Student: A methionine sits on a helix of our target, its oily side chain surrounded by acidic residues. How does a nanobody engage such a site? The target is a DUF6894 domain-containing protein from an unclassified Mesorhizobium.

Target sequence: MVRDVRATMTIYYFDVEENGELTPDRAGVECTDFNHAKKEAVRAIVDMTRDALPDGDHHELQLTVRDKSGAVVLEVTLNFDARSGSR

Starting nanobody: QVQLVESGGGLVQPGGSLRLSCAASGFNFSSYTMNWVRQPPGKGLEWVSGIDGKTLSTTYADSVEGRFTIIRDNDKKMVYLQMTSLKTEDTAVYYCARYYVNGDMRIKLHEGQGTQVTVSS

The two are predicted to dock like this:
């Protein structure tokens, strides 16, 4: 019987780059495991894009997940471009 | 260009009060949870308070609950942190930050340059 699943938490660092502006994560976020960190990274970048789309033609996002040793364990990139055709 | 500019820090005695301000620009302000985080001398960042952009629901770290109040003005794109009953342990650089939030998951998307608060006799 699994009683203490949350007792093993892993810290990951989520660095966000939005349109060339990097925001490094110095605090870290406790996650249950890598798959938890990955799912939330993907959800975050998708939500950011969804909220930004009505206001612009271009949006570039990269979210980099690092472990406690500083190693990059995941990179998620989402880019949006809207180009007008000839009129 | 996203910008978050904090102000209102300073030197205050224990038991005193101080109000921090954060001016935001370059993003759809009312769509995001805004937060205050702080870095005490020689320590890592710790989360202080957050306020939802749509529901205006507020959350606080246990260490500041009942003493600090977070407020936002979506029309002016401002976030404030009203601090009362200040303690020497509240000494830190305070940062305004834009966060992604899902339950207990909080991912910092952008933060300002910070404003120093010093609580000392």
């Amino acid at each position: 019987m699994v009683r203490d699943v949350r007792a093993t938490m892993t810290i990951y660092y989520f660095d966000v780059e939005e349109n060339g502006e990097l925001t490094p994560d110095r605090a870290g976020v406790e996650c249950t495991d890598f798959n938890h960190a990955k799912k939330e990274a993907v959800r975050a970048i998708v939500d950011m894009t969804r909220d930004a789309l009505p206001d612009g033609d271009h949006h570039e996002l990269q979210l980099t997940v690092r472990d406690k040793s500083g190693a990059v364990v995941l990179e998620v990139t989402l880019n949006f471009d809207a180009r007008s055709g000839s009129r | 260009q996203v910008q978050l500019v904090e102000s209102g820090g300073g030197l205050v005695q224990p038991g005193g009060s101080l109000r921090l301000s954060c001016a935001a620009s370059g993003f759809n302000f009312s769509s995001y949870t805004m937060n205050w985080v702080r870095q005490p001398p020689g320590k890592g960042l710790e989360w202080v308070s957050g306020i939802d952009g749509k529901t205006l629901s507020t959350t606080y770290a246990d260490s500041v609950e009942g003493r600090f109040t977070i407020i936002r003005d979506n029309d002016k794109k401002m976030v404030y942190l009203q601090m009362t009953s200040l303690k020497t342990e509240d000494t830190a650089v305070y940062y305004c930050a834009r966060y992604y939030v899902n339950g207990d998951m909080r991912i910092k998307l952008h933060e300002g340059q910070g404003t120093q608060v010093t609580v000392s006799s």

Tutor: The structures here are computed, and each change's effect is inferred from the modelled interface rather than measured. At the start, binder L109 rests against that methionine, target M48, while binder Y100 lies along the helix. Binder R98 and E111 form salt bridges with target E18 and R26, respectively. Each candidate alters the best nanobody so far, called the reference.

Student: Binder N102 hydrogen-bonds to target E40, and K108 touches target T23 near the like charge of R26. What does N102H+K108P do?

Tutor: It is predicted to be deleterious, so the start remains the reference. H102 bonds to target R43, P108 meets target D25, and binder Y100 switches its hydrogen bond from target E40 to D47. Proline may constrain the loop awkwardly, though either change could be responsible.

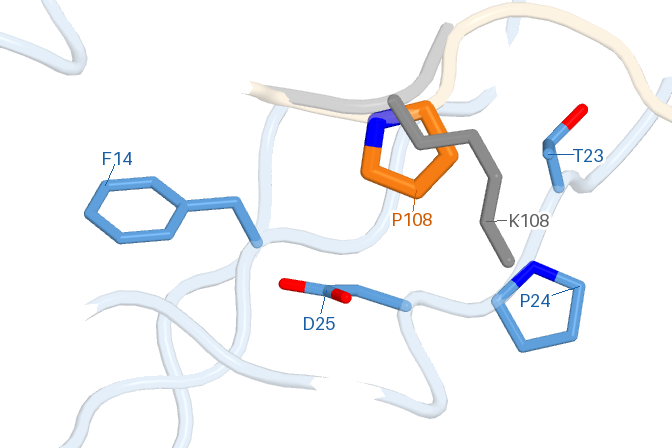
K108P beside target T23, P24 and D25, with the old side chain gray, the new one orange and target residues blue. Throughout, dashed lines are the polar contacts of just the one model drawn; only those that persist from model to model count as bonds in the text.

Student: And T33S+L109V? T33 has no stable contact, while L109 touches target V16 and M48 and bonds through its backbone to target T23.

Tutor: This pair is expected to enhance affinity and becomes the reference. V109 keeps target T23 and M48 but loses V16. Binder Q39 gains a hydrogen bond to target R26, and binder Y100 reaches target M48 and trades its E40 bond for D47. Those rearrangements may matter more than valine's own packing.

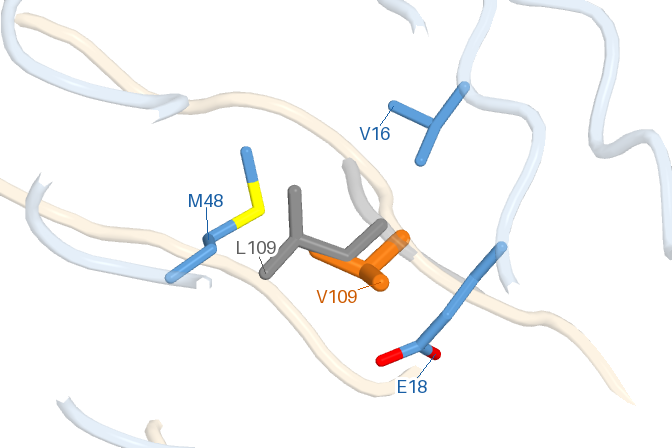
L109V with target V16, E18 and M48.

Student: K108L+V109L replaces the lysine by target T23 and R26, and the valine against target M48. How does it fare?

Tutor: It is predicted to be advantageous, and the reference becomes the start with T33S+K108L. L108 contacts target A27, and the restored L109 keeps valine's contacts. Removing a positive charge near target R26 plausibly relieves repulsion, although neither change is tested alone.

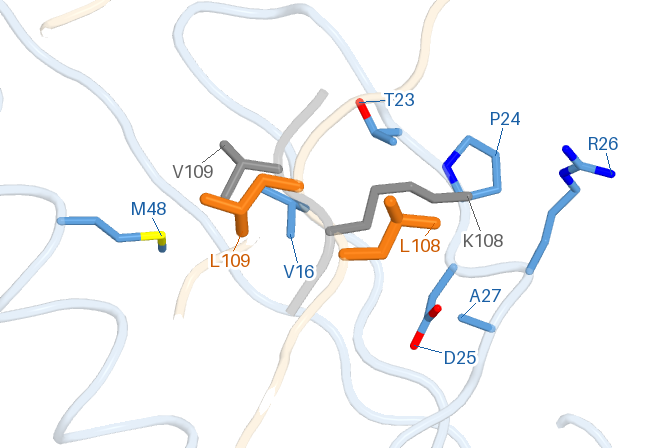
K108L+V109L with target T23, R26, A27 and M48.

Student: What about N28T+N102H? N28 lacks a consistent partner, and N102 now only grazes target R43 and D47.

Tutor: The prediction is neutral, and the reference stands. T28 brushes target D51 and H102 leans on target R43, contacts that apparently add little.

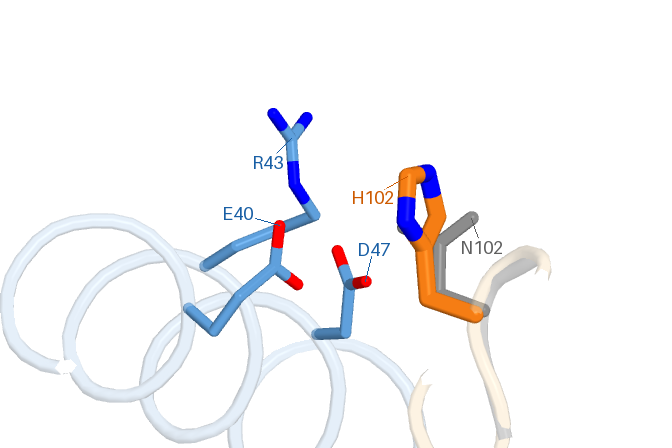
N102H with target E40, R43 and D47.

Student: In S57T+L109G, the serine has no lasting contact and the leucine engages target T23 and M48. What happens?

Tutor: By the model, this candidate is far less likely to bind, and it is dropped. It cannot be placed reliably on the target. Glycine probably removes hydrophobic packing and loosens the backbone that bonds to target T23.

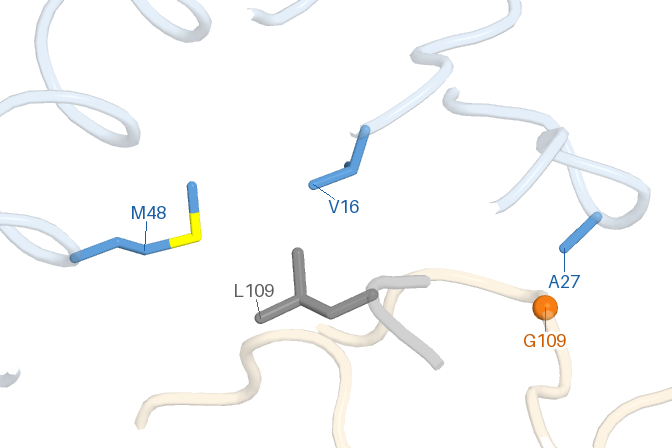
L109G, overlaid on the reference's pose, with target V16, A27 and M48.

Student: Binder Y100 covers target A44, D47 and M48 and hydrogen-bonds to D47. What of Y100R+L109Y, which also replaces the leucine against M48?

Tutor: It is predicted to be severely damaging, so the reference holds. No dependable binding geometry emerges. Arginine might seem suited to an acidic helix, but it may pack less well than the ring, and tyrosine may crowd the leucine's space.

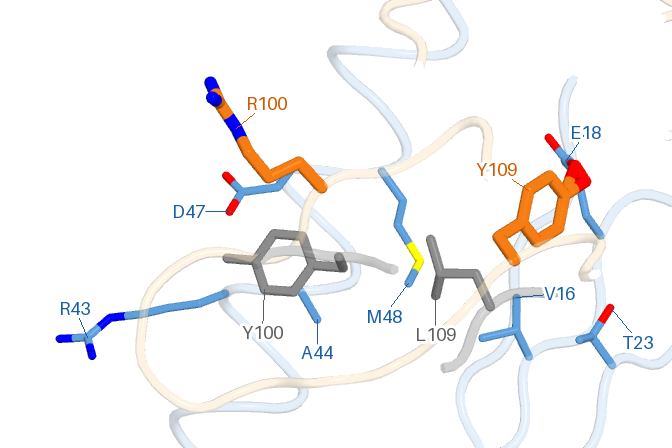
Y100R+L109Y with target V16, A44, D47 and M48.

Student: Binder I107 sits against target F14, while N102 skims target R43 and D47. How does N102Y+I107S compare?

Tutor: It is expected to reduce affinity sharply and is set aside. The placement is too uncertain to read contacts. A small polar serine would cover target F14 poorly, though the bulky tyrosine could contribute too.

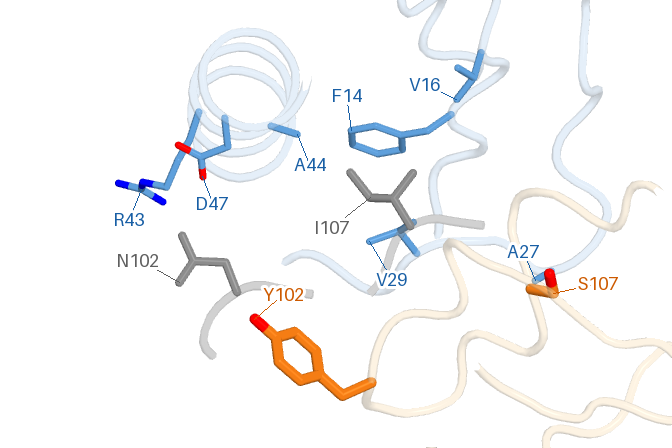
N102Y+I107S, overlaid on the reference's pose, with target F14, V29, R43 and D47.

Student: And Y32W+Y100G? Y32 lightly touches target M48 and D51, and Y100 spans target A44, D47 and M48.

Tutor: The pair is predicted to be strongly deleterious and is not kept. The model finds no convincing arrangement. Glycine presumably leaves the helix uncovered, and tryptophan's own effect cannot be separated out.

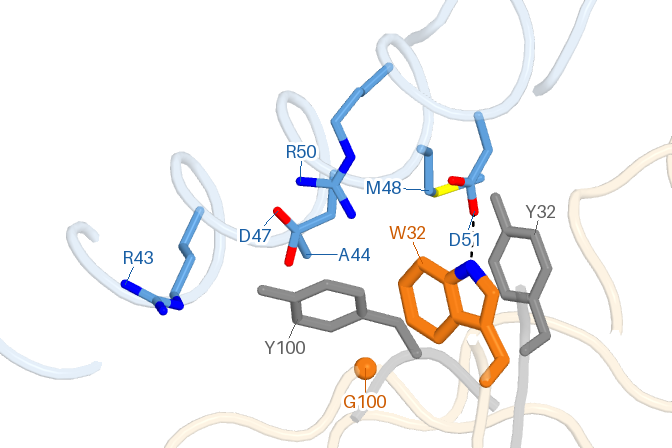
Y32W+Y100G with target A44, D47, M48 and D51.

Student: I107V+L109F alters the residues lying on target F14 and M48, respectively. What is the result?

Tutor: Binding is less likely, by the model, so the reference stays. Yet contacts grow: V107 touches target F14 and M48, and F109 reaches target V16, E18, M48 and L61. The contacts don't explain the loss, though the ring may fit less comfortably than leucine.

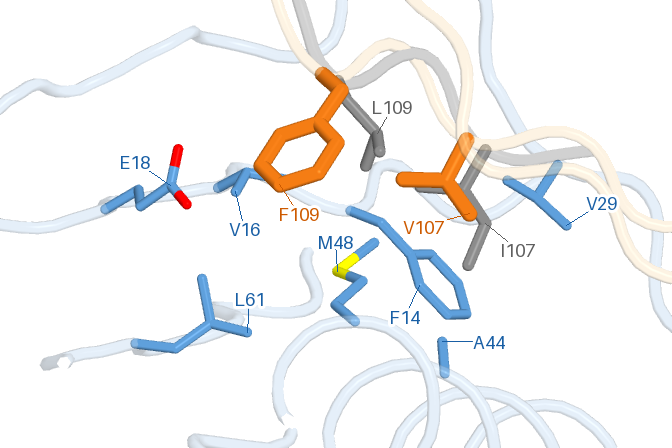
I107V+L109F with target F14, V16, E18, M48 and L61.

Student: What about Y100F+L109I? The tyrosine bonds to target D47, and both old residues touch target M48.

Tutor: It is predicted to be damaging and is not carried forward. Both new residues preserve the packing, but F100 cannot bond to target D47. The missing hydroxyl is a plausible cause, as is isoleucine's different branching. A new bond from binder N102 to target E40 does not compensate.

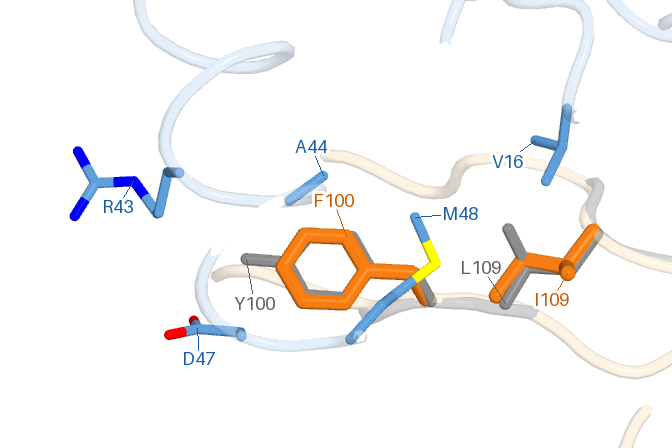
Y100F+L109I with target V16, A44, D47 and M48.

Student: Binder H110 makes glancing contact with target E21 and T23, as N102 does with target R43 and D47. What does N102E+H110Y do?

Tutor: Affinity is expected to fall steeply, leaving the reference in place. Y110 contacts target M48 and E102 grazes target E40. Binder R98 abandons target E18 for D47 and D51, while binder Y100 loses its D47 bond. Added negative charge near an acidic helix, or the larger ring, may displace the loop.

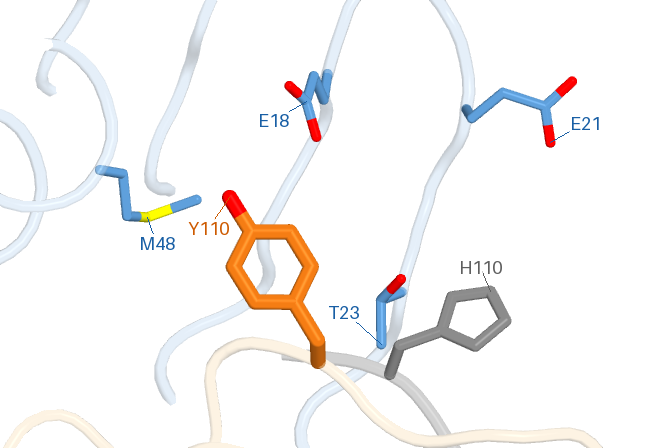
H110Y with target E18, E21, T23 and M48.

Student: Consider M105I+L108P. M105 lies against target V29 and E40, and L108 against target A27.

Tutor: That is predicted to be highly deleterious and is discarded. I105 retains methionine's partners, but P108 shifts to target D25, and binder Q39 loses its bond to target R26. Both candidates containing P108 fare poorly, which suggests a backbone problem without isolating it.

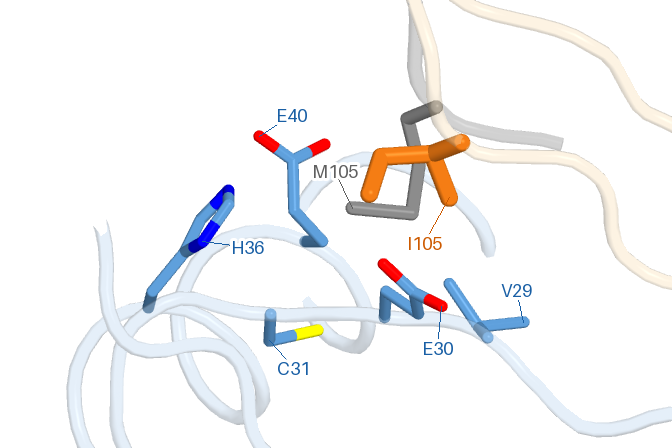
M105I with target V29, C31, H36 and E40.

Student: How about S31A+M105F? S31 has no regular partner, and M105 again starts on target V29 and E40.

Tutor: It is predicted to be tolerated, with no clear gain, so the reference is unchanged. F105 keeps those contacts and adds target F14. This patch seems to have room for another large hydrophobic side chain.

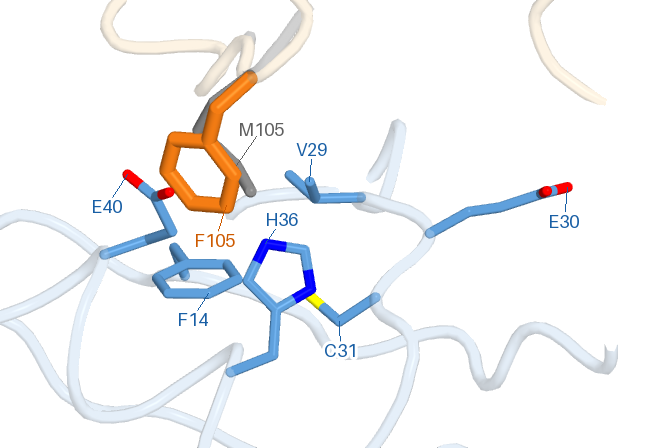
M105F with target F14, V29, H36 and E40.

Student: Y100Q+L109F replaces the ring over target A44, D47 and M48, and the leucine by target T23 and M48. What follows?

Tutor: The model makes it less likely to bind, and it is passed over. Q100 retains only target M48, while F109 packs against target V16, E18 and M48. Reduced coverage of the helix may be the cost, though phenylalanine could share the blame.

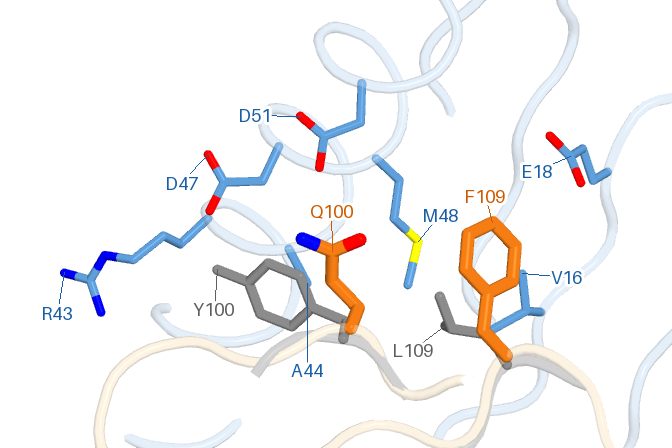
Y100Q+L109F with target V16, E18, A44, D47 and M48.

Student: And Y100Q+N102Q, changing that same tyrosine and the asparagine at the fringe of target R43 and D47?

Tutor: This is expected to reduce affinity greatly, so neither change stays. Q100 touches only target A44, while Q102 contacts target E40, R43 and A44 and takes over the D47 bond. Binder R98 loses target E18, and binder L109 loses its backbone bond to target T23. The loop may be gripping the helix at the expense of the strands.

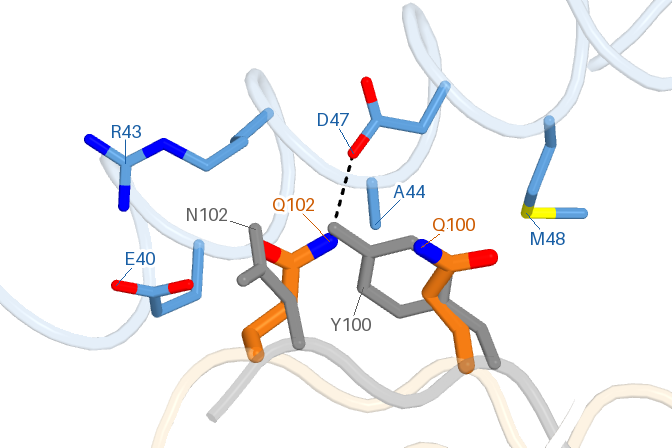
Y100Q+N102Q with target E40, R43, A44 and D47.

Student: What does L56F+L108M give? L56 makes no persistent contact, and L108 touches target A27.

Tutor: It is predicted to be beneficial and becomes the reference. F56 has no stable partner either, and M108 stays on target A27. Binder Y32 settles against target M48, binder I107 reaches target V29, and binder H110 bonds to target T23. Meanwhile binder L109 loses its T23 bond and Y100 its M48 contact. Flexible methionine may let the loop reseat, but the credit cannot be assigned to either change.

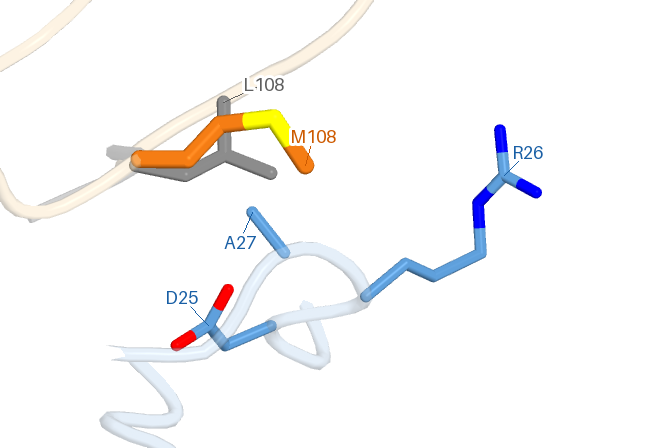
L108M with target D25, R26 and A27.

Student: Which design is best overall?

Tutor: That one, which differs from the start by T33S+L56F+K108M. By the model it is far more likely to bind than the start, and its interface is predicted with confidence.

Final nanobody: QVQLVESGGGLVQPGGSLRLSCAASGFNFSSYSMNWVRQPPGKGLEWVSGIDGKTFSTTYADSVEGRFTIIRDNDKKMVYLQMTSLKTEDTAVYYCARYYVNGDMRIMLHEGQGTQVTVSS

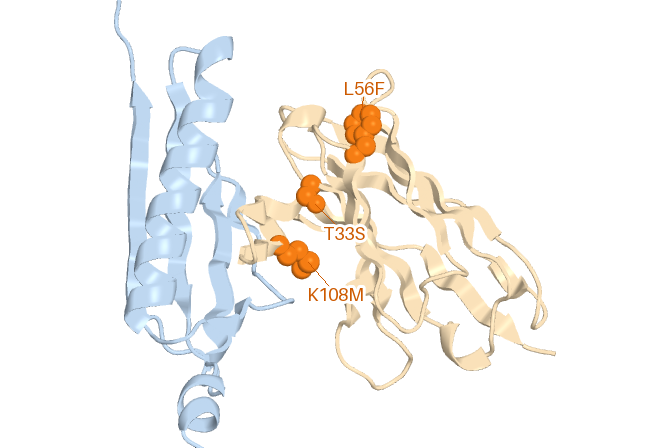
The whole final complex, with the target pale blue, the binder pale orange and side chains that differ from the start as orange spheres.

Student: So what does this target want from a binder?

Tutor: The predictions favor a largely hydrophobic loop spanning helix and strands, though paired changes make each preference an inference. Binder position 100 suits tyrosine, covering target A44 and bonding to D47. Isoleucine at 107 covers target F14 and V29. Leucine at 109 fits target V16 and M48, with valine also acceptable. Position 108 favors uncharged leucine or methionine by target R26 and A27, and 105 accepts methionine or phenylalanine over target V29.

Around that core, the favored design keeps the salt bridges from binder R98 and E111 to target E18 and R26. It also has hydrogen bonds from binder Q39 to target R26, H110 to target T23, and N28 and S31 to target D51. The predictions argue against replacing binder Y100, and against proline at 108, serine at 107, glycine or aromatic rings at 109, and N102E+H110Y.